The starting design is an 84-residue helical minibinder set against a cupin type-2 domain-containing protein from Chloroflexota.

Starting design: GISVEEGVRELLSGNAEEAIRRIAREADDRTADEIMERAVKQMGEREMKDAFRRAFRAAESKAERSELFEVYQSFLLALVRLKR

Target: MPFCNIKSRPELEVAPNAMTKTFWGENMLLSLIKLQPHTEVPTHRHTHEQVGIVLEGEVLLWIGNEQCLLKSGDCFIVPSNVDHGACTEASHSLIADIFSPIREEFIY

Predicted starting complex, target first:
């Protein structure tokens, strides 16, 4: 079934107050991550290339030595093995991320 | 650095918060993955998550929070593999 049911998908907690819902094909994983207000995804890295777009709200994102406050519609690219992280302030943020290859820890 | 046997023993010893913080400080990614793979077979998912939350609250620096986050990813990977 190529169409995904977001509402019925249980959440996966990937950091305190950071919940995602994931769907995947053979080579790519979609993550719809929701960050509560005042939430941090600490600096980390992974071998997976990541692209993303902010769907709702705002998020401060740092990638390597650069940072930017992203708003709805803003896109970003995290190259393989580059340090990155994110945080929210007063408002929540909904972000769509795509990873390639599939992040195994996000398959549930 | 901490060995796989030592990390698993520390987690099961009744002070999982401190064990997780030590693993985050001392284990490389492969060691952390292996510790978590063995630990999830012997500890409940809820108990582990609660211990991680306590460790994150106890963390004293951004560097420690980043290291804890990486170990948490090893835990998630271990859970995925256990359920297969």
């Amino acid at each position: 079934m190529p169409f995904c049911n977001i509402k019925s998908r249980p959440e996966l907690e990937v950091a305190p107050n950071a919940m995602t819902k994931t769907f995947w094909g053979e080579n790519m994983l979609l993550s719809l991550i929701k960050l509560q207000p005042h939430t941090e995804v600490p600096t980390h890295r992974h071998t997976h290339e990541q692209v993303g777009i902010v769907l709702e709200g705002e998020v401060l994102l740092w990638i390597g030595n650069e940072q930017c406050l992203l708003k709805s519609g803003d896109c970003f690219i995290v190259p393989s093995n580059v340090d990155h992280g994110a945080c929210t302030e007063a408002s929540h943020s909904l972000i769509a991320d795509i990873f390639s290859p599939i992040r195994e820890e996000f398959i549930y | 650095g901490i060995s796989v046997e030592e990390g698993v023993r520390e987690l099961l010893s009744g002070n999982a918060e401190e064990a997780i913080r030590r693993i985050a400080r001392e284990a490389d990614d492969r060691t952390a993955d292996e510790i978590m793979e063995r630990a999830v077979k012997q500890m409940g998912e809820r108990e582990m998550k609660d211990a991680f939350r306590r460790a994150f609250r106890a963390a004293e620096s951004k560097a420690e929070r980043s290291e804890l986050f990486e170990v948490y990813q090893s835990f998630l990977l271990a859970l995925v593999r256990l359920k297969r």

All structures and binding effects described here are computed, not measured.

The binder's fifth helix supplies most of the interface. Near one end, F69 nestles among target A15, V41, P42 and H44; toward the other, L77, R81 and R84 meet the acidic loop carrying target E104 and E105. From the fourth helix, R53 pairs with target E13 and F56 rests on target P16. Residues belong to the binder unless marked as the target's. Each variant is compared with the reference, the best design so far.

Y72Q/V80A changes a tyrosine that hydrogen-bonds to the target E13 backbone and touches target V14, and a valine lying against target E105 and I107. The predicted binding verdict is favorable, and this variant becomes the reference. Q72 keeps the backbone bond, A80 only grazes the target, and Q73 switches its hydrogen bond from target V14 to target R103. Smaller side chains may let the helix settle differently.

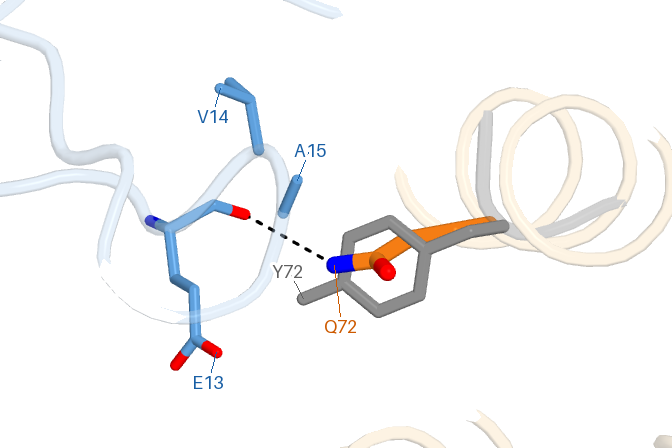
Y72Q beside target E13, V14 and A15, with the old side chain gray, the new one orange and target residues blue. These views use one predicted model apiece and draw its polar contacts as dashes; the text follows the consensus of the predictions, so the two can differ.

F69K/Q73M/R81E replaces the nestled phenylalanine, the glutamine bonded to target R103 and an arginine paired with target E104. Bearing these substitutions, the binder is predicted to bind far less strongly. No reliable pose emerges. Burying a lysine and facing one acid with another could both be costly.

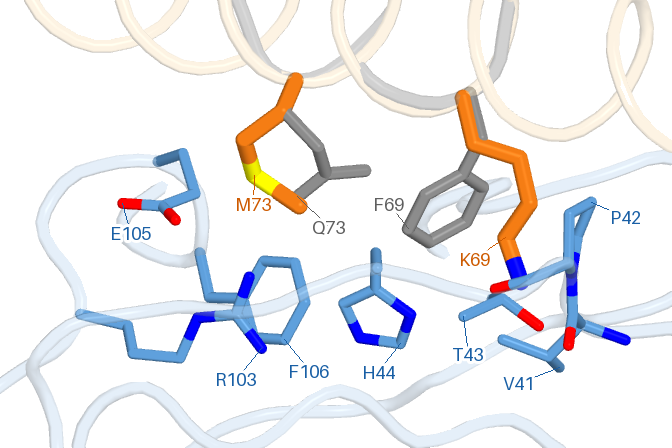
F69K/Q73M overlaid on the reference pose, near target V41 to H44, R103, E105 and F106.

F56L/Q72V/R81A alters the contacts with target P16, E13 and E104, respectively. Modelled binding suffers badly, and the binder's placement becomes uncertain. Valine cannot offer glutamine's hydrogen bond, nor alanine a salt bridge, which may explain the loss.

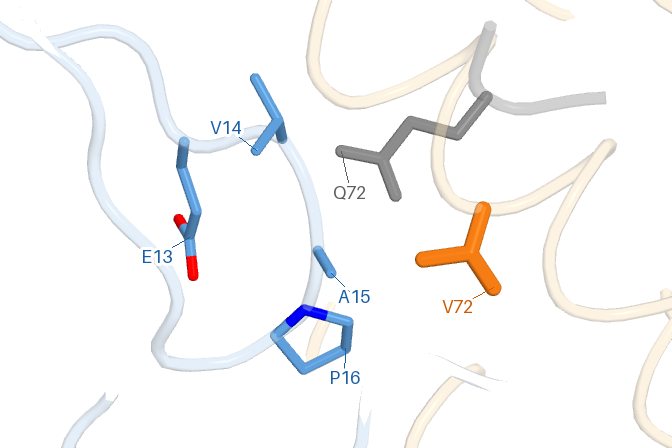
Q72V beside target E13 to P16.

F56I/F69L exchanges the rings on target P16 and in the target's A15/V41/P42/H44 pocket for branched side chains. This sequence is expected to bind much more loosely, and has no dependable pose. Hydrophobicity alone seems insufficient; at least one site probably needs a broad, flat ring.

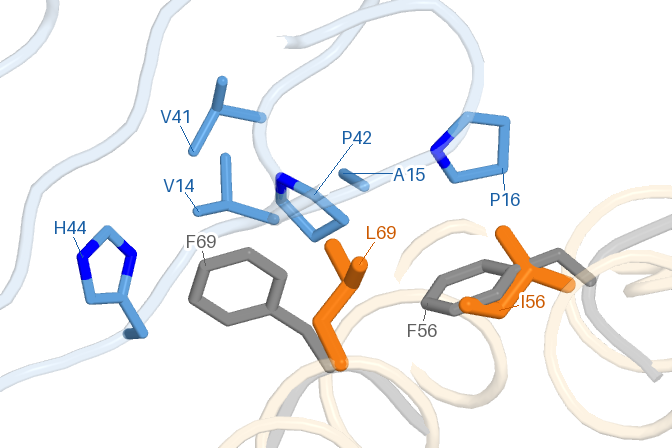
F56I/F69L overlaid on the reference pose, near target V14 to P16, V41, P42 and H44.

G44P/F69Y/K83R changes the pocket ring and two residues without steady target contact. In predicted binding, the variant is superior to the reference and replaces it. Y69 keeps the same pocket partners, R83 reaches target Y108, and P44 stays off the interface. The new contact, the hydroxyl or a stiffer binder loop could each contribute.

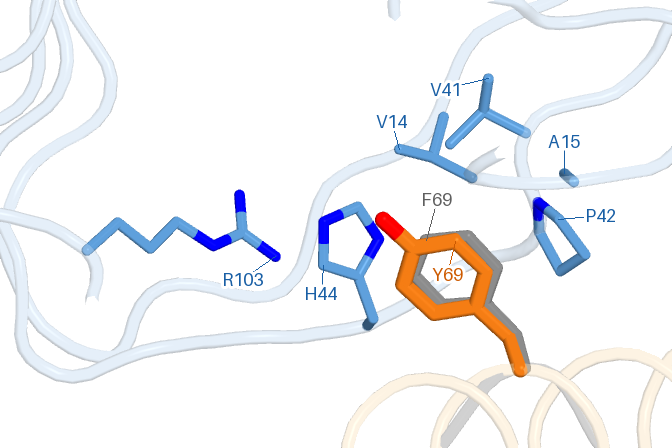
F69Y among target V14, A15, V41, P42, H44 and R103.

R53K/S66H/R81N alters the salt bridges to target E13 and E104 and a serine bonded to the target T43 backbone. The computed verdict is strongly unfavorable, with no clear docking position. Lysine retains the charge, but asparagine does not, and histidine may crowd the serine's site.

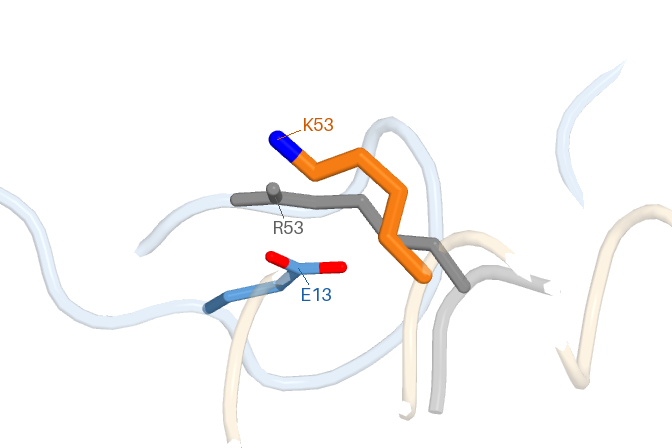
R53K beside target E13.

L77F/R84Q replaces a leucine lying across target E104 and E105 and an arginine paired with target E104. So changed, the binder is predicted to hold the target much less strongly. F77 touches only target E104, Q84 merely brushes target I107, and L76 and R81 lose packing. A poorly fitting ring and the missing charge may share the blame.

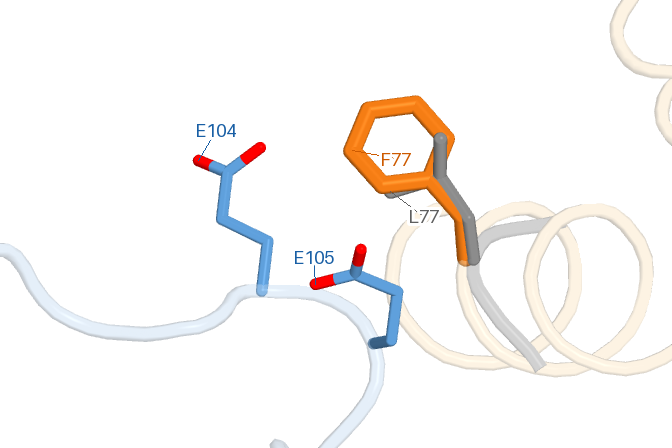
L77F beside target E104 and E105.

L12K/K49L/A78G changes three binder residues that make no steady contact with the target. Predicted binding improves, and all three pass into the new reference. L49 now lies against target E13, R53 reaches target P16, Q72 touches target V14, and Q73 returns from target R103 to the target V14 backbone. Leucine plausibly covers the glutamate's hydrocarbon stem, though K12 and G78 could act indirectly.

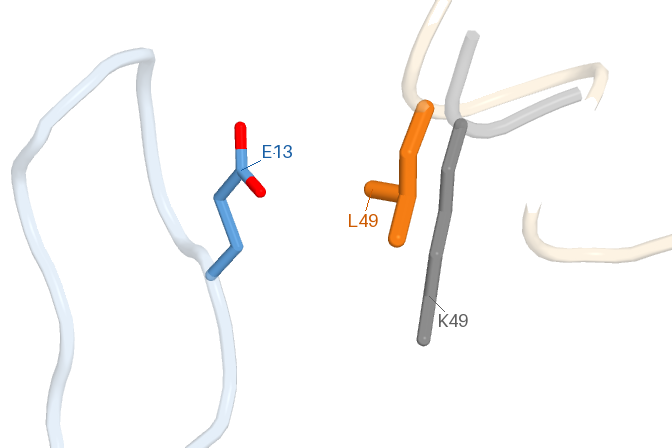
K49L beside target E13.

S66T/L77F enlarges the serine bonded to target T43 and the leucine on target E104 and E105. This sequence is modelled as binding more loosely. T66 preserves the backbone bond, but F77 again misses target E105, and Q72, L76 and R81 lose packing. The repetition suggests that a rigid ring fits position 77 poorly.

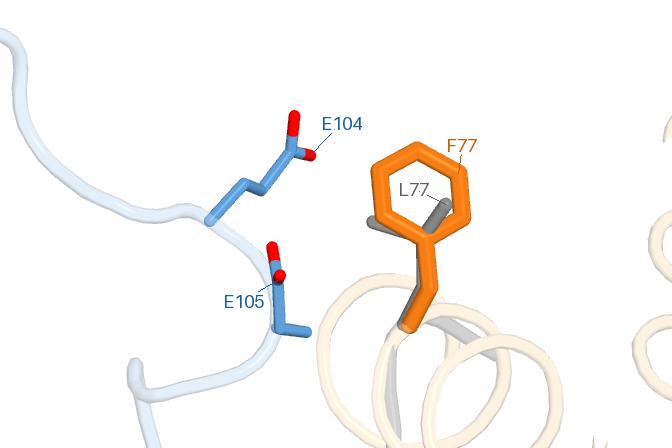
L77F against target E104 and E105.

L49Y/R53Q/L77E changes two residues on target E13 and the leucine on the target's acidic loop. In expected binding, the variant is far inferior to the reference, and its pose is unresolved. Glutamine cannot form the salt bridge, and E77 probably repels the target's glutamates.

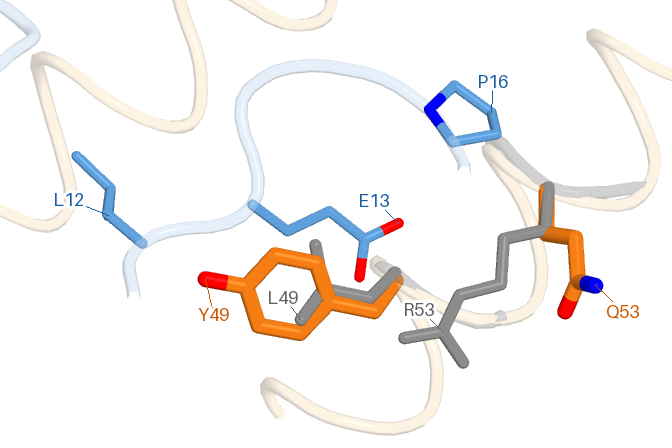
L49Y/R53Q overlaid on the reference pose, near target L12, E13 and P16.

Y69F/Q72M/L76Y alters the pocket ring, the glutamine bonded to target E13 and a leucine spanning target L12, V14, E105 and F106. The predicted verdict is unfavorable. F69 keeps the pocket contacts, while M72 loses the hydrogen bond. Y76 makes its own bond to the target E13 backbone but abandons target L12, V14 and F106, and L49 leaves target E13. The new bond apparently cannot repay these losses.

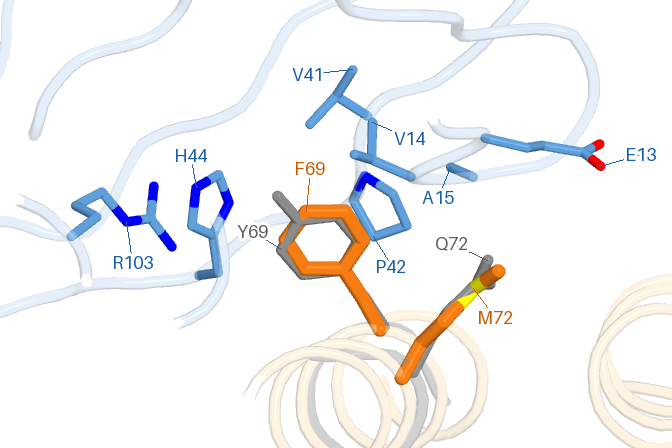
Y69F/Q72M near target E13 to A15, V41, P42, H44 and R103.

F56L/Q72M/R83F replaces partners of target P16, E13 and Y108, respectively. With these substitutions, the binder is computed to bind far less strongly and finds no convincing position. Losing the ring at 56 and the polar group at 72 are plausible causes, though F83 may also matter.

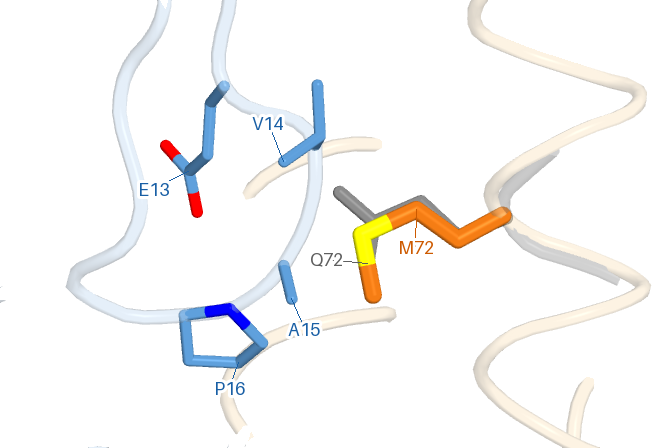
Q72M overlaid on the reference pose, beside target E13 to P16.

L49Y/L76Y/R81Y puts tyrosines in place of the leucine on target E13, the spanning leucine and the arginine paired with target E104. Predicted binding suffers severely, leaving no trustworthy pose. The rings may crowd the interface, and Y81 cannot supply the positive charge.

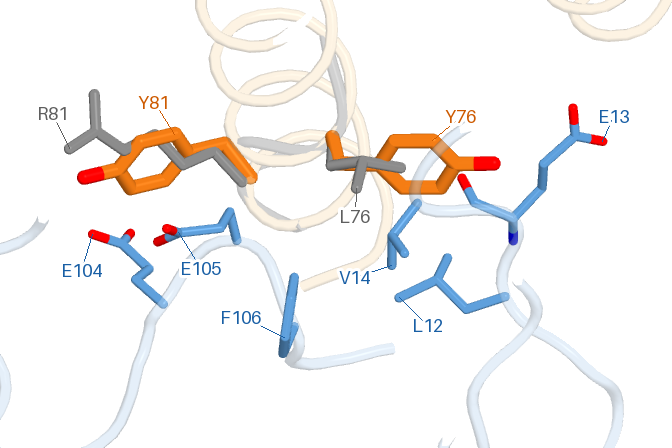
L76Y/R81Y overlaid on the reference pose, near target L12 to V14 and E104 to F106.

L49K/Q72Y restores two starting residues at positions that now touch target E13. The resulting sequence is predicted to bind more loosely. Y72 keeps the glutamine's contacts, but K49 disengages, R53 leaves target P16, and L76 loses target L12 and F106. This suggests that L49, Q72 or both help seat their neighbors.

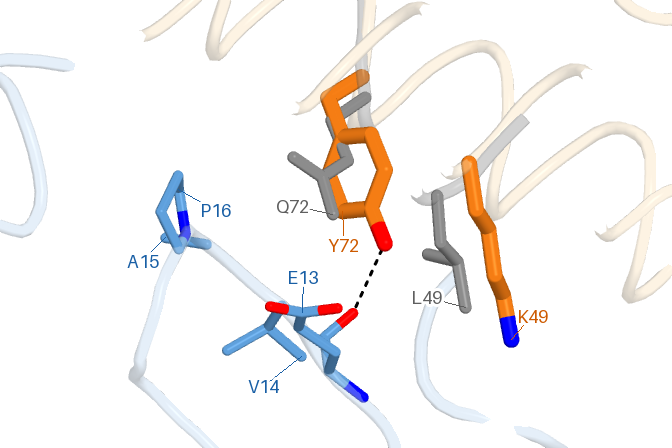
L49K/Q72Y beside target E13 to P16.

E70T/L76K/L77M changes a glutamate that skims target H44 and R45, along with both leucines touching target E105. In modelled binding, the variant falls far below the reference. T70 has no steady contact and M77 keeps the leucine's partners. K76 bonds to the target E13 backbone but gives up target L12, V14 and F106. As with Y76, a hydrogen bond seems a poor trade for hydrophobic packing.

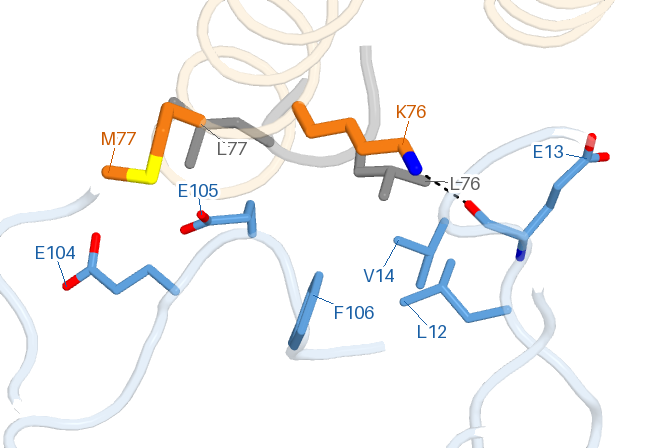
L76K/L77M near target L12 to V14 and E104 to F106.

E70N/Q72E/Q73F replaces that same glutamate and the glutamines bonded to the backbone of target E13 and V14. The computed verdict is heavily unfavorable, and no pose can be trusted. Neither a charged glutamate nor a phenylalanine side chain donates hydrogen bonds, and E72 may also repel target E13.

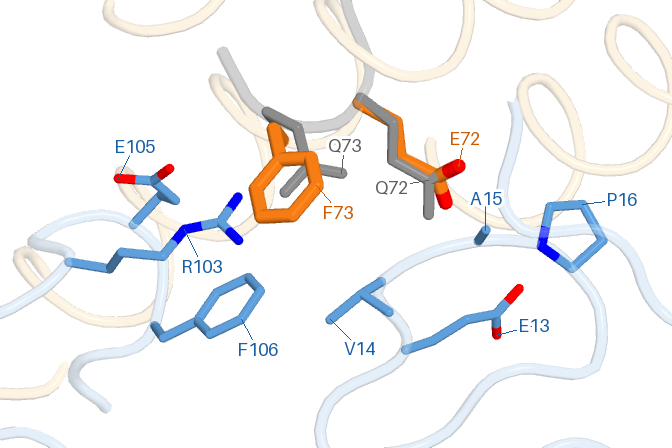
Q72E/Q73F overlaid on the reference pose, near target E13 to P16, R103, E105 and F106.

F56D/S66H/Y69N changes the ring on target P16, the serine at target T43 and the pocket tyrosine. Carrying these substitutions, the binder is expected to bind much less strongly, with no settled placement. Small polar side chains at 56 and 69 probably cannot cover the largely nonpolar surfaces that the rings did.

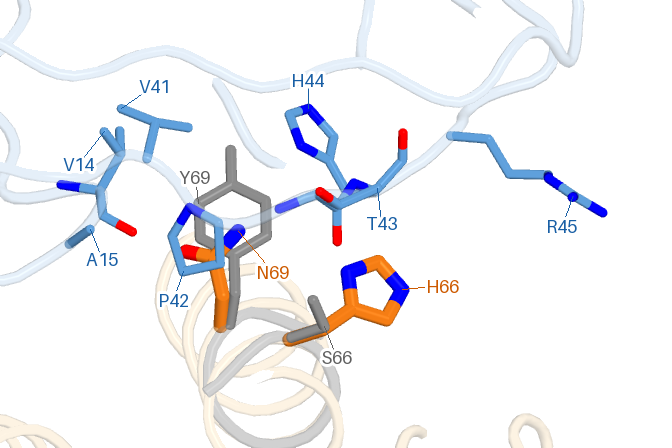
S66H/Y69N overlaid on the reference pose, near target V14, A15 and V41 to R45.

The best design overall carries L12K/G44P/K49L/F69Y/Y72Q/A78G/V80A/K83R and is predicted to bind far better than the start.

Final design: GISVEEGVRELKSGNAEEAIRRIAREADDRTADEIMERAVKQMPEREMLDAFRRAFRAAESKAERSELYEVQQSFLLGLARLRR

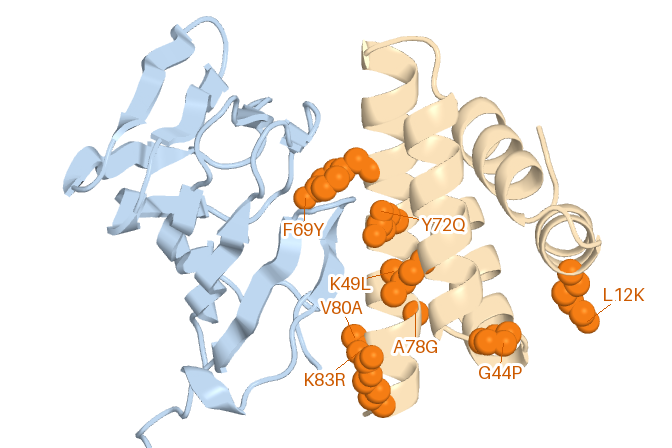
The final complex, with the target pale blue, the binder pale orange and side chains that differ from the start as orange spheres.

Because the substitutions come in groups, preferences at single positions remain inferences. The predictions favor aromatic rings at 56, on target P16, and at 69, where tyrosine or phenylalanine fills the target's A15/V41/P42/H44 pocket. Along the strand bearing target E13 and V14, they favor leucine at 49, arginine at 53 and backbone-bonding glutamines at 72 and 73. Leucine at 76 links that strand to the target's acidic loop, which suits leucine at 77, a small residue at 80 and arginine at 81. R83 adds contact with target Y108, S66 bonds to target T43, and R65, never varied, pairs with target E40.

The predictions disfavor removing the rings at 56 and 69, adding rings at 76 or 77, placing lysine at 76, giving up the arginine salt bridges, and pointing acidic side chains at the target's glutamates.